Minibinder variants against a COX assembly mitochondrial protein

The target is the COX assembly mitochondrial protein from Mesangiospermae.

Target sequence: MSPNERNSPPSTVNIHGCERLYRALTECHRRIPAGPSREAACRHLNRSLAQCLVAVACPEESDAVRSLCSSGGTALKRRQCQQAQLSLSVCLSVHQTDP

Starting binder sequence: DGGLQAARKAQFEKDVAQLEQLIRRLRRLKAEPGGAENARQIKLTTLGIYFVFDILSELFPDIDPPEIRRLRRAADEAQ

Here is the predicted structure of the unmutated complex.
């Protein structure tokens, strides 16, 4: 692979990452009985899977949140971050209402 | 165009309604006789619950934290 191919791979990493995270979370739920212990032990896998699925479903909105919410900030930056977060949630709602 | 905060709260309430609907669906699936398709739907519904829950927690952490805690307890009890 040439060095510049790293800049353009469209979505293969996200798909593979999400499948591995899906299996890891499923295994975590199988190994730990239902209850507060399962939720606590598996929470990080659930969050990682959610972040992966968000990037696949709504990549532009996900990138905006990542860009606008990563810096500490002024009131303007906080408002821009909140707008990006709202836009991402709206995008995800559209995907969830489709089968 | 009103407030950004009003739009955020409206979207939060939609996400809460969806989460509650998924929790009810999980309870119904668990009350039915088991089978391969039922087990698959339980798994998918459980993952959907925690997906929406994480979205609420990540995107709207400042809106109604007691409600988020109630929803976590409801999801845990439904499993």
């Amino acid at each position: 692979m040439s060095p510049n191919e790293r800049n353009s791979p469209p979505s293969t990493v996200n798909i593979h990452g999400c499948e591995r995270l899906y299996r890891a979370l499923t295994e975590c739920h199988r190994r730990i009985p239902a209850g507060p212990s399962r939720e606590a032990a598996c929470r990080h896998l659930n969050r990682s899977l959610a972040q992966c699925l968000v990037a696949v479903a709504c990549p532009e909105e996900s990138d905006a949140v990542r860009s606008l919410c990563s810096s500490g900030g002024t009131a303007l930056k906080r408002r821009q971050c909140q707008q990006a977060q709202l836009s991402l949630s709206v995008c995800l709602s559209v995907h969830q209402t489709d089968p | 165009d009103g407030g950004l905060q009003a739009a955020r709260k409206a979207q939060f309430e939609k996400d809460v309604a969806q989460l509650e609907q998924l929790i009810r669906r999980l309870r119904r699936l668990k009350a039915e006789p088991g089978g391969a398709e039922n087990a698959r739907q339980i798994k998918l519904t459980t993952l959907g619950i925690y997906f929406v829950f994480d979205i609420l927690s990540e995107l709207f952490p400042d809106i109604d934290p007691p409600e988020i805690r109630r929803l976590r307890r409801a999801a845990d009890e439904a499993q």

All structures and binding effects here are computed estimates that only experiments could confirm.

1. Problem: In the binder's first helix, Arg8 rests against target Gln82 and Leu86, while Val52 in its second helix has no lasting target contact. What does Arg8His+Val52Phe do? Solution: The design scores far below the start, which remains the best design so far. No reliable bound arrangement emerges. Histidine may lack arginine's reach, or phenylalanine may crowd the binder's fold.

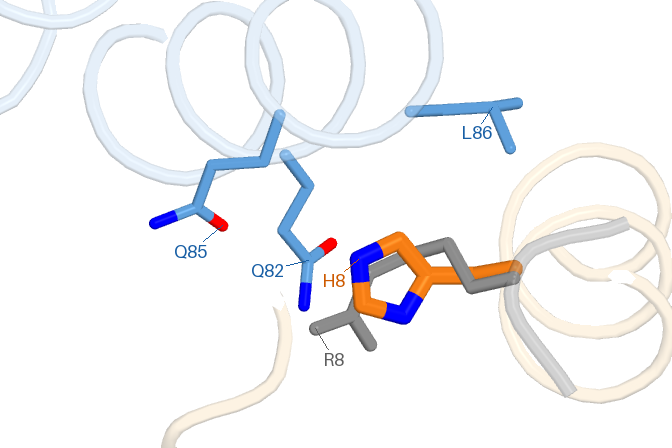
Arg8His near target Gln82, Gln85 and Leu86, with the old side chain gray, the new one orange and target residues blue. Only one of the repeated predictions is pictured each time, with dashes for its possible hydrogen bonds; only those that persist from model to model count as bonds in the text.

2. Problem: Binder Glu58, in the second helix, forms a salt bridge with target Arg47. Binder Arg72, in the third, pairs with target Glu39 but lies near the positive target Arg43. How does Glu58Asp+Arg72Ser fare? Solution: Predicted binding is about the same, and the start is kept. Asp58 preserves its bridge, Ser72 has no steady partner, and binder Gln79 loses a hydrogen bond to target Arg38. Removing Arg72 may give up attraction and repulsion in similar measure.

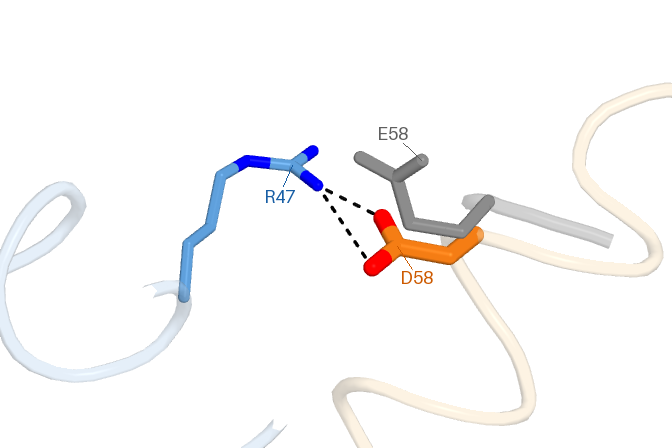
Glu58Asp beside target Arg47.

3. Problem: In the binder's second helix, Asp54 hydrogen-bonds to target Asn46 and the Arg47 backbone and touches Ala50, while Leu59 lies against target Gln85, Leu88 and Ser89. Binder Arg72 pairs with target Glu39. What follows from Asp54Ser+Leu59Tyr+Arg72Ala? Solution: The modelled interaction gets weaker, so the start stays. Ser54 keeps only target Ala50, Tyr59 loses target Ser89, and Ala72 merely grazes target Glu39. These losses may outweigh a new salt bridge between binder Asp76 and target Arg38.

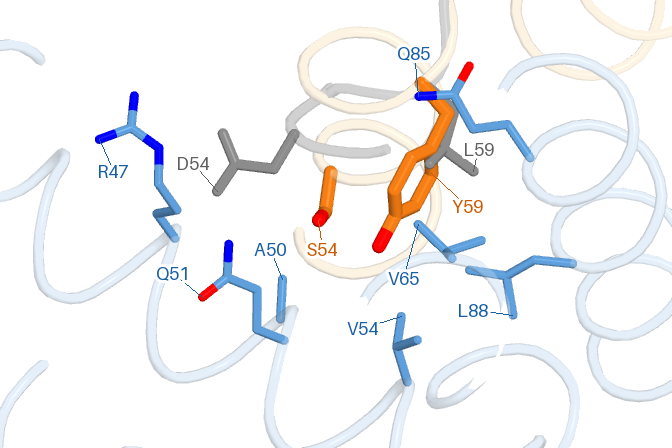
Leu59Tyr and Asp54Ser with target Arg47, Ala50, Gln85 and Leu88.

4. Problem: Along the binder's second helix, Thr46 grazes target His29, Phe53 has no steady target partner, and Ile55 rests on target Leu92. What is the effect of Thr46Lys+Phe53Asp+Ile55Val? Solution: This design is predicted to bind more tightly and becomes the best design so far. The new residues make only light contact: Lys46 with target Tyr22, Asp53 with target Asn46, and Val55 with target Ser89 and Leu92. Elsewhere, binder Lys43 gains a salt bridge to target Glu19, and binder Leu47 and Tyr50 reach target Ile15 and Tyr22, respectively. The helix may sit better overall, though no single change can be credited.

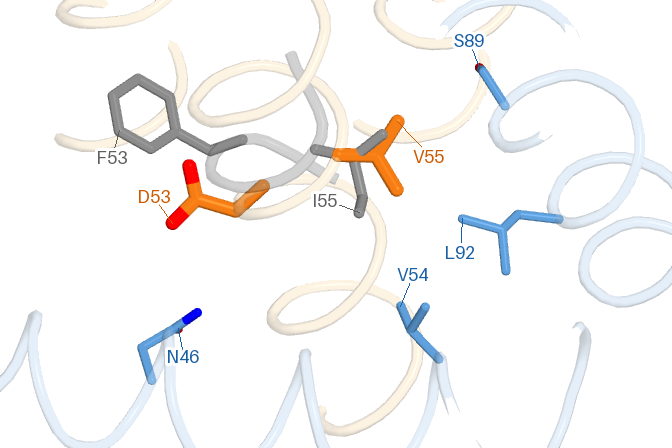
Ile55Val and Phe53Asp with target Asn46, Ser89 and Leu92.

5. Problem: Binder Tyr50 now nestles among target Tyr22, Leu25, His29, Asn46 and Leu49, hydrogen-bonding to the histidine. Binder Val55 brushes target Ser89 and Leu92, and binder Glu58 pairs with target Arg47. How does adding Tyr50Phe+Val55Ser+Glu58Gly turn out? Solution: The calculation disfavors it, and design 4 stands. Ser55 hydrogen-bonds to target Ser89, but the links to target His29 and Arg47 from positions 50 and 58 disappear. Losing the hydroxyl and the acid probably matters, and glycine may also loosen the helix.

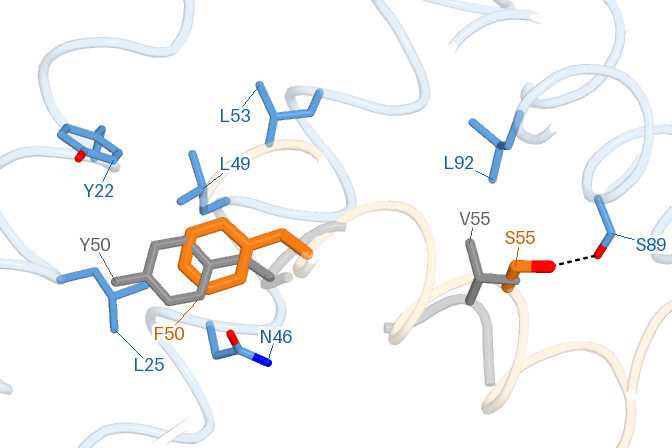
Tyr50Phe and Val55Ser with target Leu25, Asn46, Leu49 and Ser89.

6. Problem: On the binder's second helix, Arg40 has no lasting target contact, while Lys43 pairs with target Glu19 and leans on target Tyr22. Binder Arg72 bridges to target Glu39. What happens with Arg40Met+Lys43Ile+Arg72Lys? Solution: The changes are predicted to diminish binding greatly and are dropped. The binder cannot be placed with confidence. One plausible cause is that isoleucine cannot pair with target Glu19.

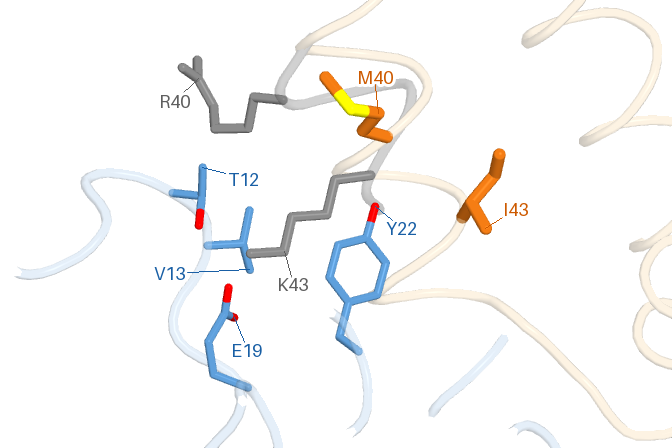
Lys43Ile and Arg40Met drawn on the earlier design's pose, near target Val13, Glu19 and Tyr22.

7. Problem: Binder Leu4, in the first helix, touches target Gln83, and binder Leu47, in the second, fits against target Ile15 and Tyr22. Where does Leu4Lys+Leu47Met rank? Solution: It scores far below design 4, with no dependable docking geometry. Lysine adds charge at a packing position, and flexible methionine may fit less snugly than branched leucine. Either could be responsible.

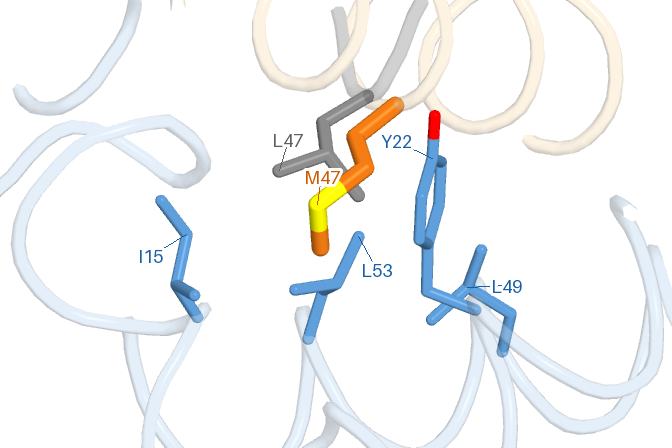
Leu47Met among target Ile15, Tyr22, Leu49 and Leu53.

8. Problem: Binder Tyr50 fills the patch around target Leu25 and His29, and binder Asp54 touches target Ala50. In the binder's third helix, Asp76 bonds to target Arg38 and the backbone of target Gly35. What does Tyr50Ile+Asp54Ser+Asp76Tyr do? Solution: The modelled interaction gets much weaker, leaving design 4 in place. The bound position is uncertain, but removing both a broad aromatic contact and a charge pair could explain the result.

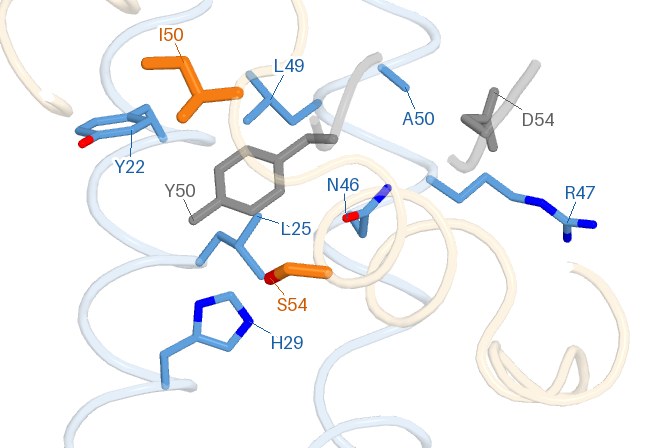
Tyr50Ile and Asp54Ser overlaid on the earlier design's pose, with target Tyr22, Leu25, His29 and Ala50.

9. Problem: Gln18 in the binder's first helix brushes target Gln96. In its second, Leu44 has no steady target partner and Leu47 meets target Ile15 and Tyr22. How does Gln18Arg+Leu44Ile+Leu47Glu compare? Solution: It is strongly disfavored by the calculation relative to design 4, and no convincing complex forms. Glu47 is a reasonable suspect, since burying a charge against nonpolar side chains is costly, but it is not tested alone.

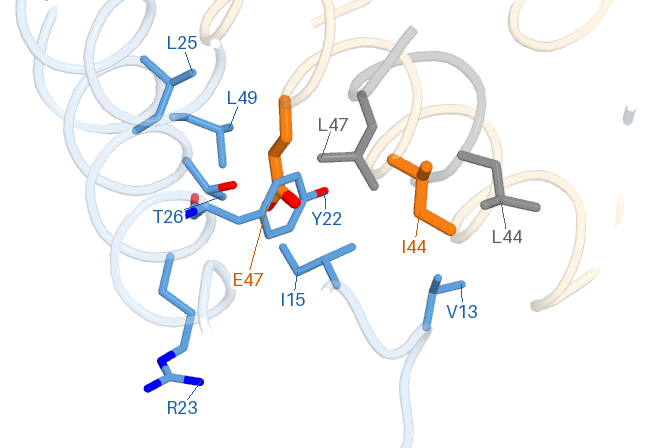
Leu47Glu and Leu44Ile placed on the earlier design's pose, near target Val13, Ile15 and Tyr22.

10. Problem: Binder Asp54 sits against target Ala50, and binder Arg72 pairs with target Glu39. What comes of Asp54Lys+Arg72Asn? Solution: The variant is predicted to bind far more weakly than design 4. Lys54 lies against target Ala50 and Arg47, bringing positive charges together, and Asn72 has no lasting contact. Repulsion is the likelier cause, since design 2 tolerates losing Arg72.

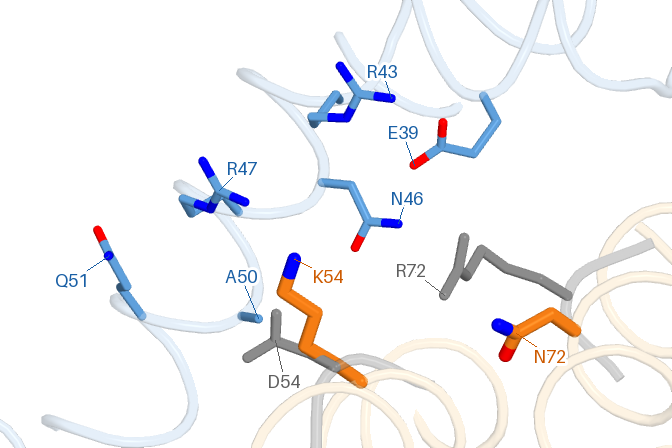
Asp54Lys and Arg72Asn with target Glu39, Arg43, Arg47 and Ala50.

11. Problem: On the binder's third helix, Arg72 pairs with target Glu39, Arg73 grazes that same residue, and Asp76 holds target Gly35 and Arg38. What is predicted for Arg72Asn+Arg73Phe+Asp76Gln? Solution: The design scores far below design 4 and has no trustworthy placement. All three charges are removed, and losing the salt bridge to target Arg38 may be especially costly.

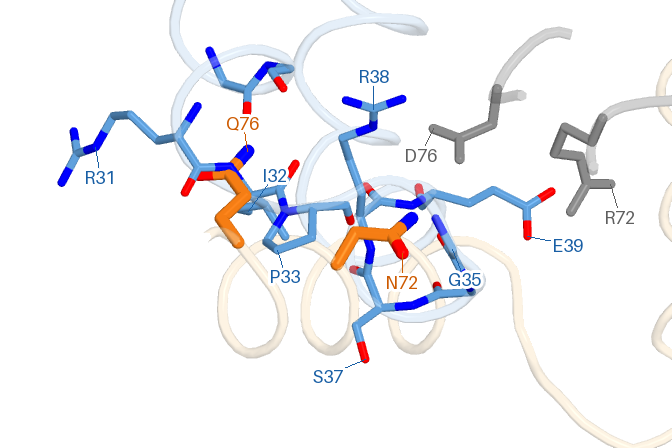
Asp76Gln and Arg72Asn set on the earlier design's pose, with target Gly35, Pro36, Arg38 and Glu39.

12. Problem: In the binder's first helix, Leu4 contacts target Gln83, and Asp15 hydrogen-bonds to target Ser89 and Ser93. What does Leu4Val+Asp15Glu do? Solution: The pair is predicted to diminish binding sharply, so design 4 is kept. There are no reliable contacts to explain why. Both changes preserve chemical character, which suggests that size and shape matter: valine may fall short, or glutamate may overshoot the serines.

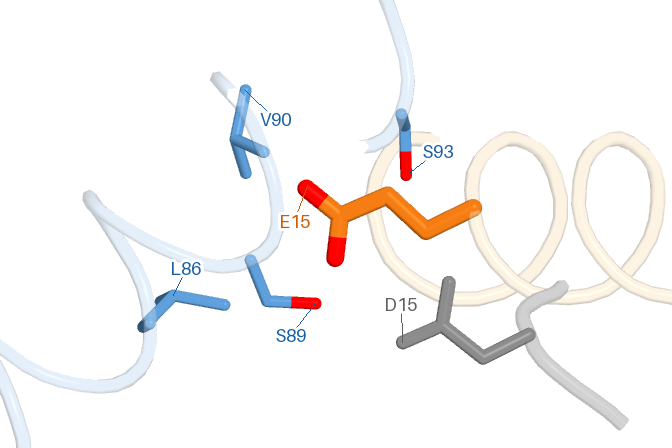
Asp15Glu drawn on the earlier design's pose, near target Ser89 and Ser93.

13. Problem: In the binder's second helix, Phe51 lies against target Leu53, Val54, Leu92 and Gln96, while Asp54 touches target Ala50. How does Phe51Thr+Asp54Trp fare? Solution: The modelled interaction gets much stronger, making this the best design so far. Thr51 makes only glancing contacts, but Trp54 spreads across target Arg47, Ala50, Gln51, Val54 and Leu88. Its large ring probably buries enough surface to more than replace the phenylalanine, although the changes are not tested separately.

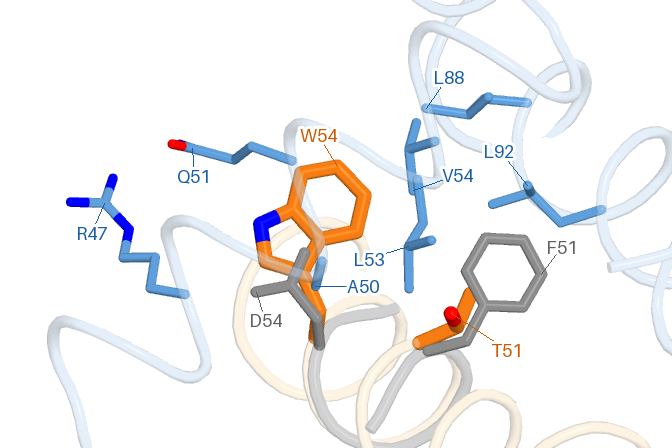
Asp54Trp and Phe51Thr with target Arg47, Ala50, Gln51, Val54, Leu88 and Leu92.

14. Problem: Binder Lys43 now touches target Val13 and Tyr22 while pairing with target Glu19, and the binder's terminal Gln79 rests on target His29. What does adding Lys43Ile+Gln79Tyr do? Solution: The calculation strongly disfavors it, and design 13 stays. No bound arrangement is credible. As in design 6, isoleucine removes the charge facing target Glu19, though the bulkier Tyr79 could contribute.

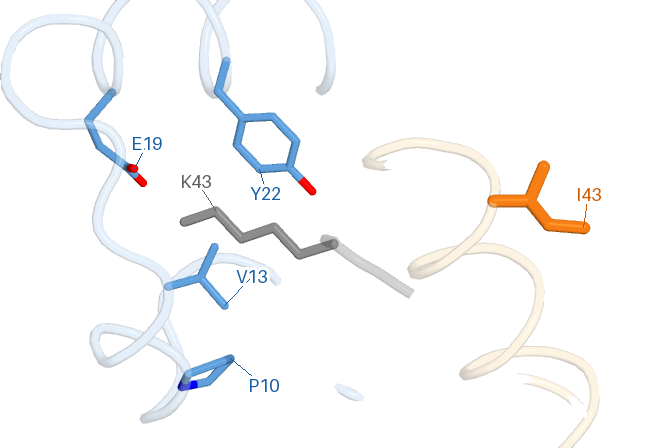
Lys43Ile overlaid on the earlier design's pose, with target Val13, Glu19 and Tyr22.

15. Problem: Binder Arg8 touches target Gln82, binder Leu44 touches target Val13, and binder Trp54 spans target Arg47, Ala50, Gln51, Val54 and Leu88. Where does Arg8Tyr+Leu44Phe+Trp54Ile land? Solution: It is predicted to bind much more weakly than design 13. Tyr8 and Phe44 keep the old partners and add others, but Ile54 reaches only target Asn46, Arg47 and Ala50. Losing the ring's coverage probably outweighs the gains, which include links from binder Asp53 and Ser57 to target Arg43.

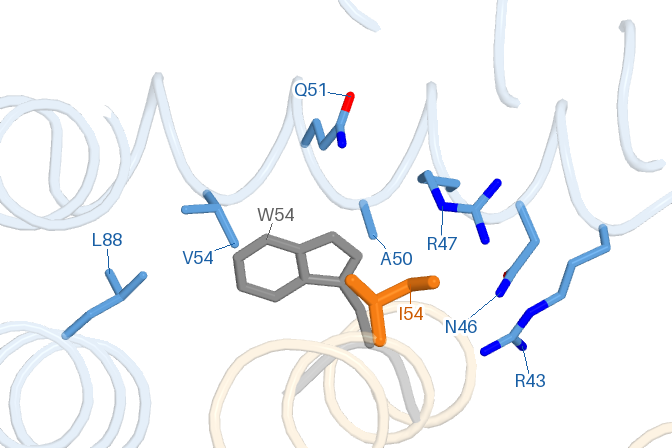
Trp54Ile with target Asn46, Arg47, Ala50, Gln51, Val54 and Leu88.

16. Problem: Gly35, in a binder loop, has no steady target contact. Binder Leu44 meets target Val13, and binder Asp76 engages target Gly35, Arg38 and Glu39. What results from Gly35Leu+Leu44Trp+Asp76Trp? Solution: The variant scores below design 13. Leu35 finds no partner, Trp44 only skims target Asp98, and Trp76 lies against target Glu39, Arg43 and Asn46. That packing apparently fails to repay the lost aspartate bonds and reduced contact at binder Tyr50 and Trp54.

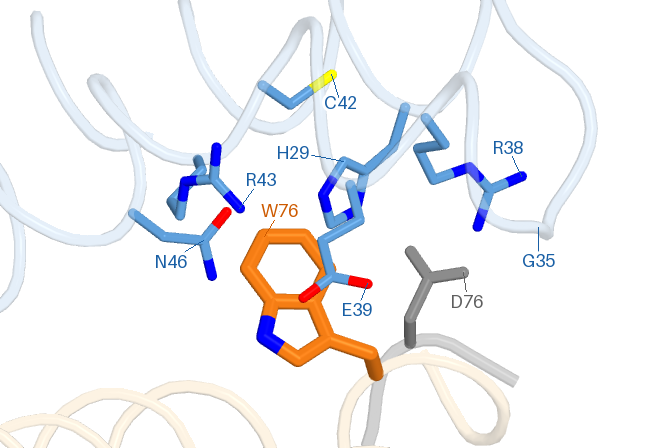
Asp76Trp with target Gly35, Arg38, Glu39, Arg43 and Asn46.

17. Problem: Binder Lys43 contacts target Val13, Glu19 and Tyr22, while binder Arg72 leans on target Glu39 near target Arg43. What does Lys43Leu+Arg72His do? Solution: The modelled interaction gets far weaker than in design 13, and the binder's placement is unresolved. Another nonpolar residue at position 43 again suggests that the salt bridge to target Glu19 matters, though His72 may share responsibility.

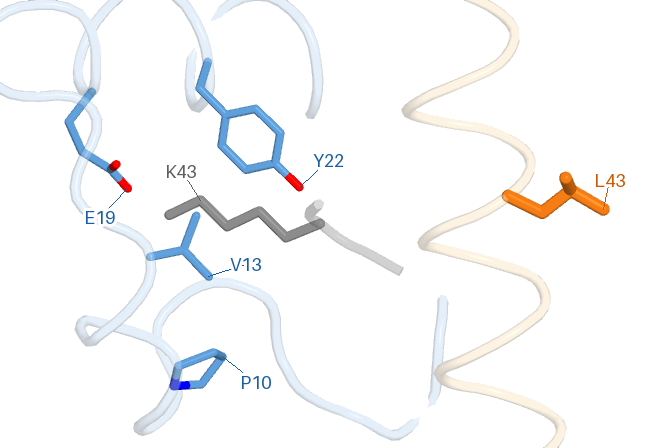
Lys43Leu placed on the earlier design's pose, near target Val13, Glu19 and Tyr22.

The best design overall is design 13, which carries Thr46Lys+Phe51Thr+Phe53Asp+Asp54Trp+Ile55Val. It is predicted to bind far more tightly than the start, with a confidently modelled interface.

Final binder sequence: DGGLQAARKAQFEKDVAQLEQLIRRLRRLKAEPGGAENARQIKLTKLGIYTVDWVLSELFPDIDPPEIRRLRRAADEAQ

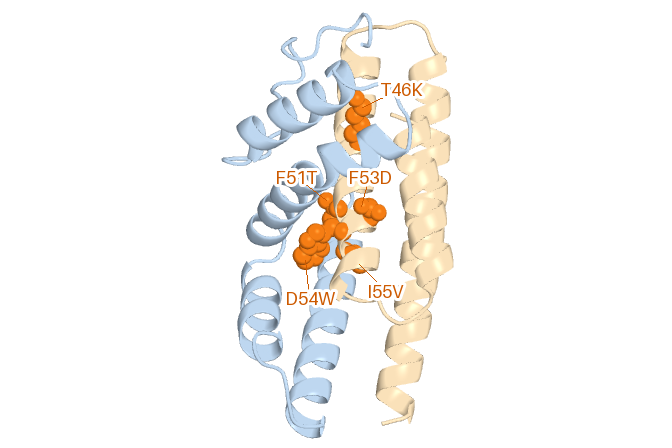
The whole final complex, with the target pale blue, the binder pale orange and side chains that differ from the start as orange spheres.

The predictions favor a second helix that presents broad aromatic and nonpolar surfaces: tryptophan at binder position 54 over target Ala50, Val54 and Leu88, tyrosine at 50 among target Tyr22, Leu25 and His29, leucine at 47 against target Ile15, and leucine at 59 against target Leu88. Smaller residues are accommodated at binder positions 51 and 55.

Around this center, they favor complementary charges, with binder Lys43 facing target Glu19, an acid at binder position 58 facing target Arg47, and binder Asp76 facing target Arg38. The binder's first helix adds packing through Leu4 and Arg8, and hydrogen bonds to target Ser89 through Gln11 and Asp15. Binder Arg72 appears more negotiable.

The calculations argue against a nonpolar residue at binder position 43, an acid at 47, a positive charge or a smaller replacement for tryptophan at 54, and trading the bonds of Asp76 for bulk. Because every design combines changes, these preferences for individual positions remain inferences.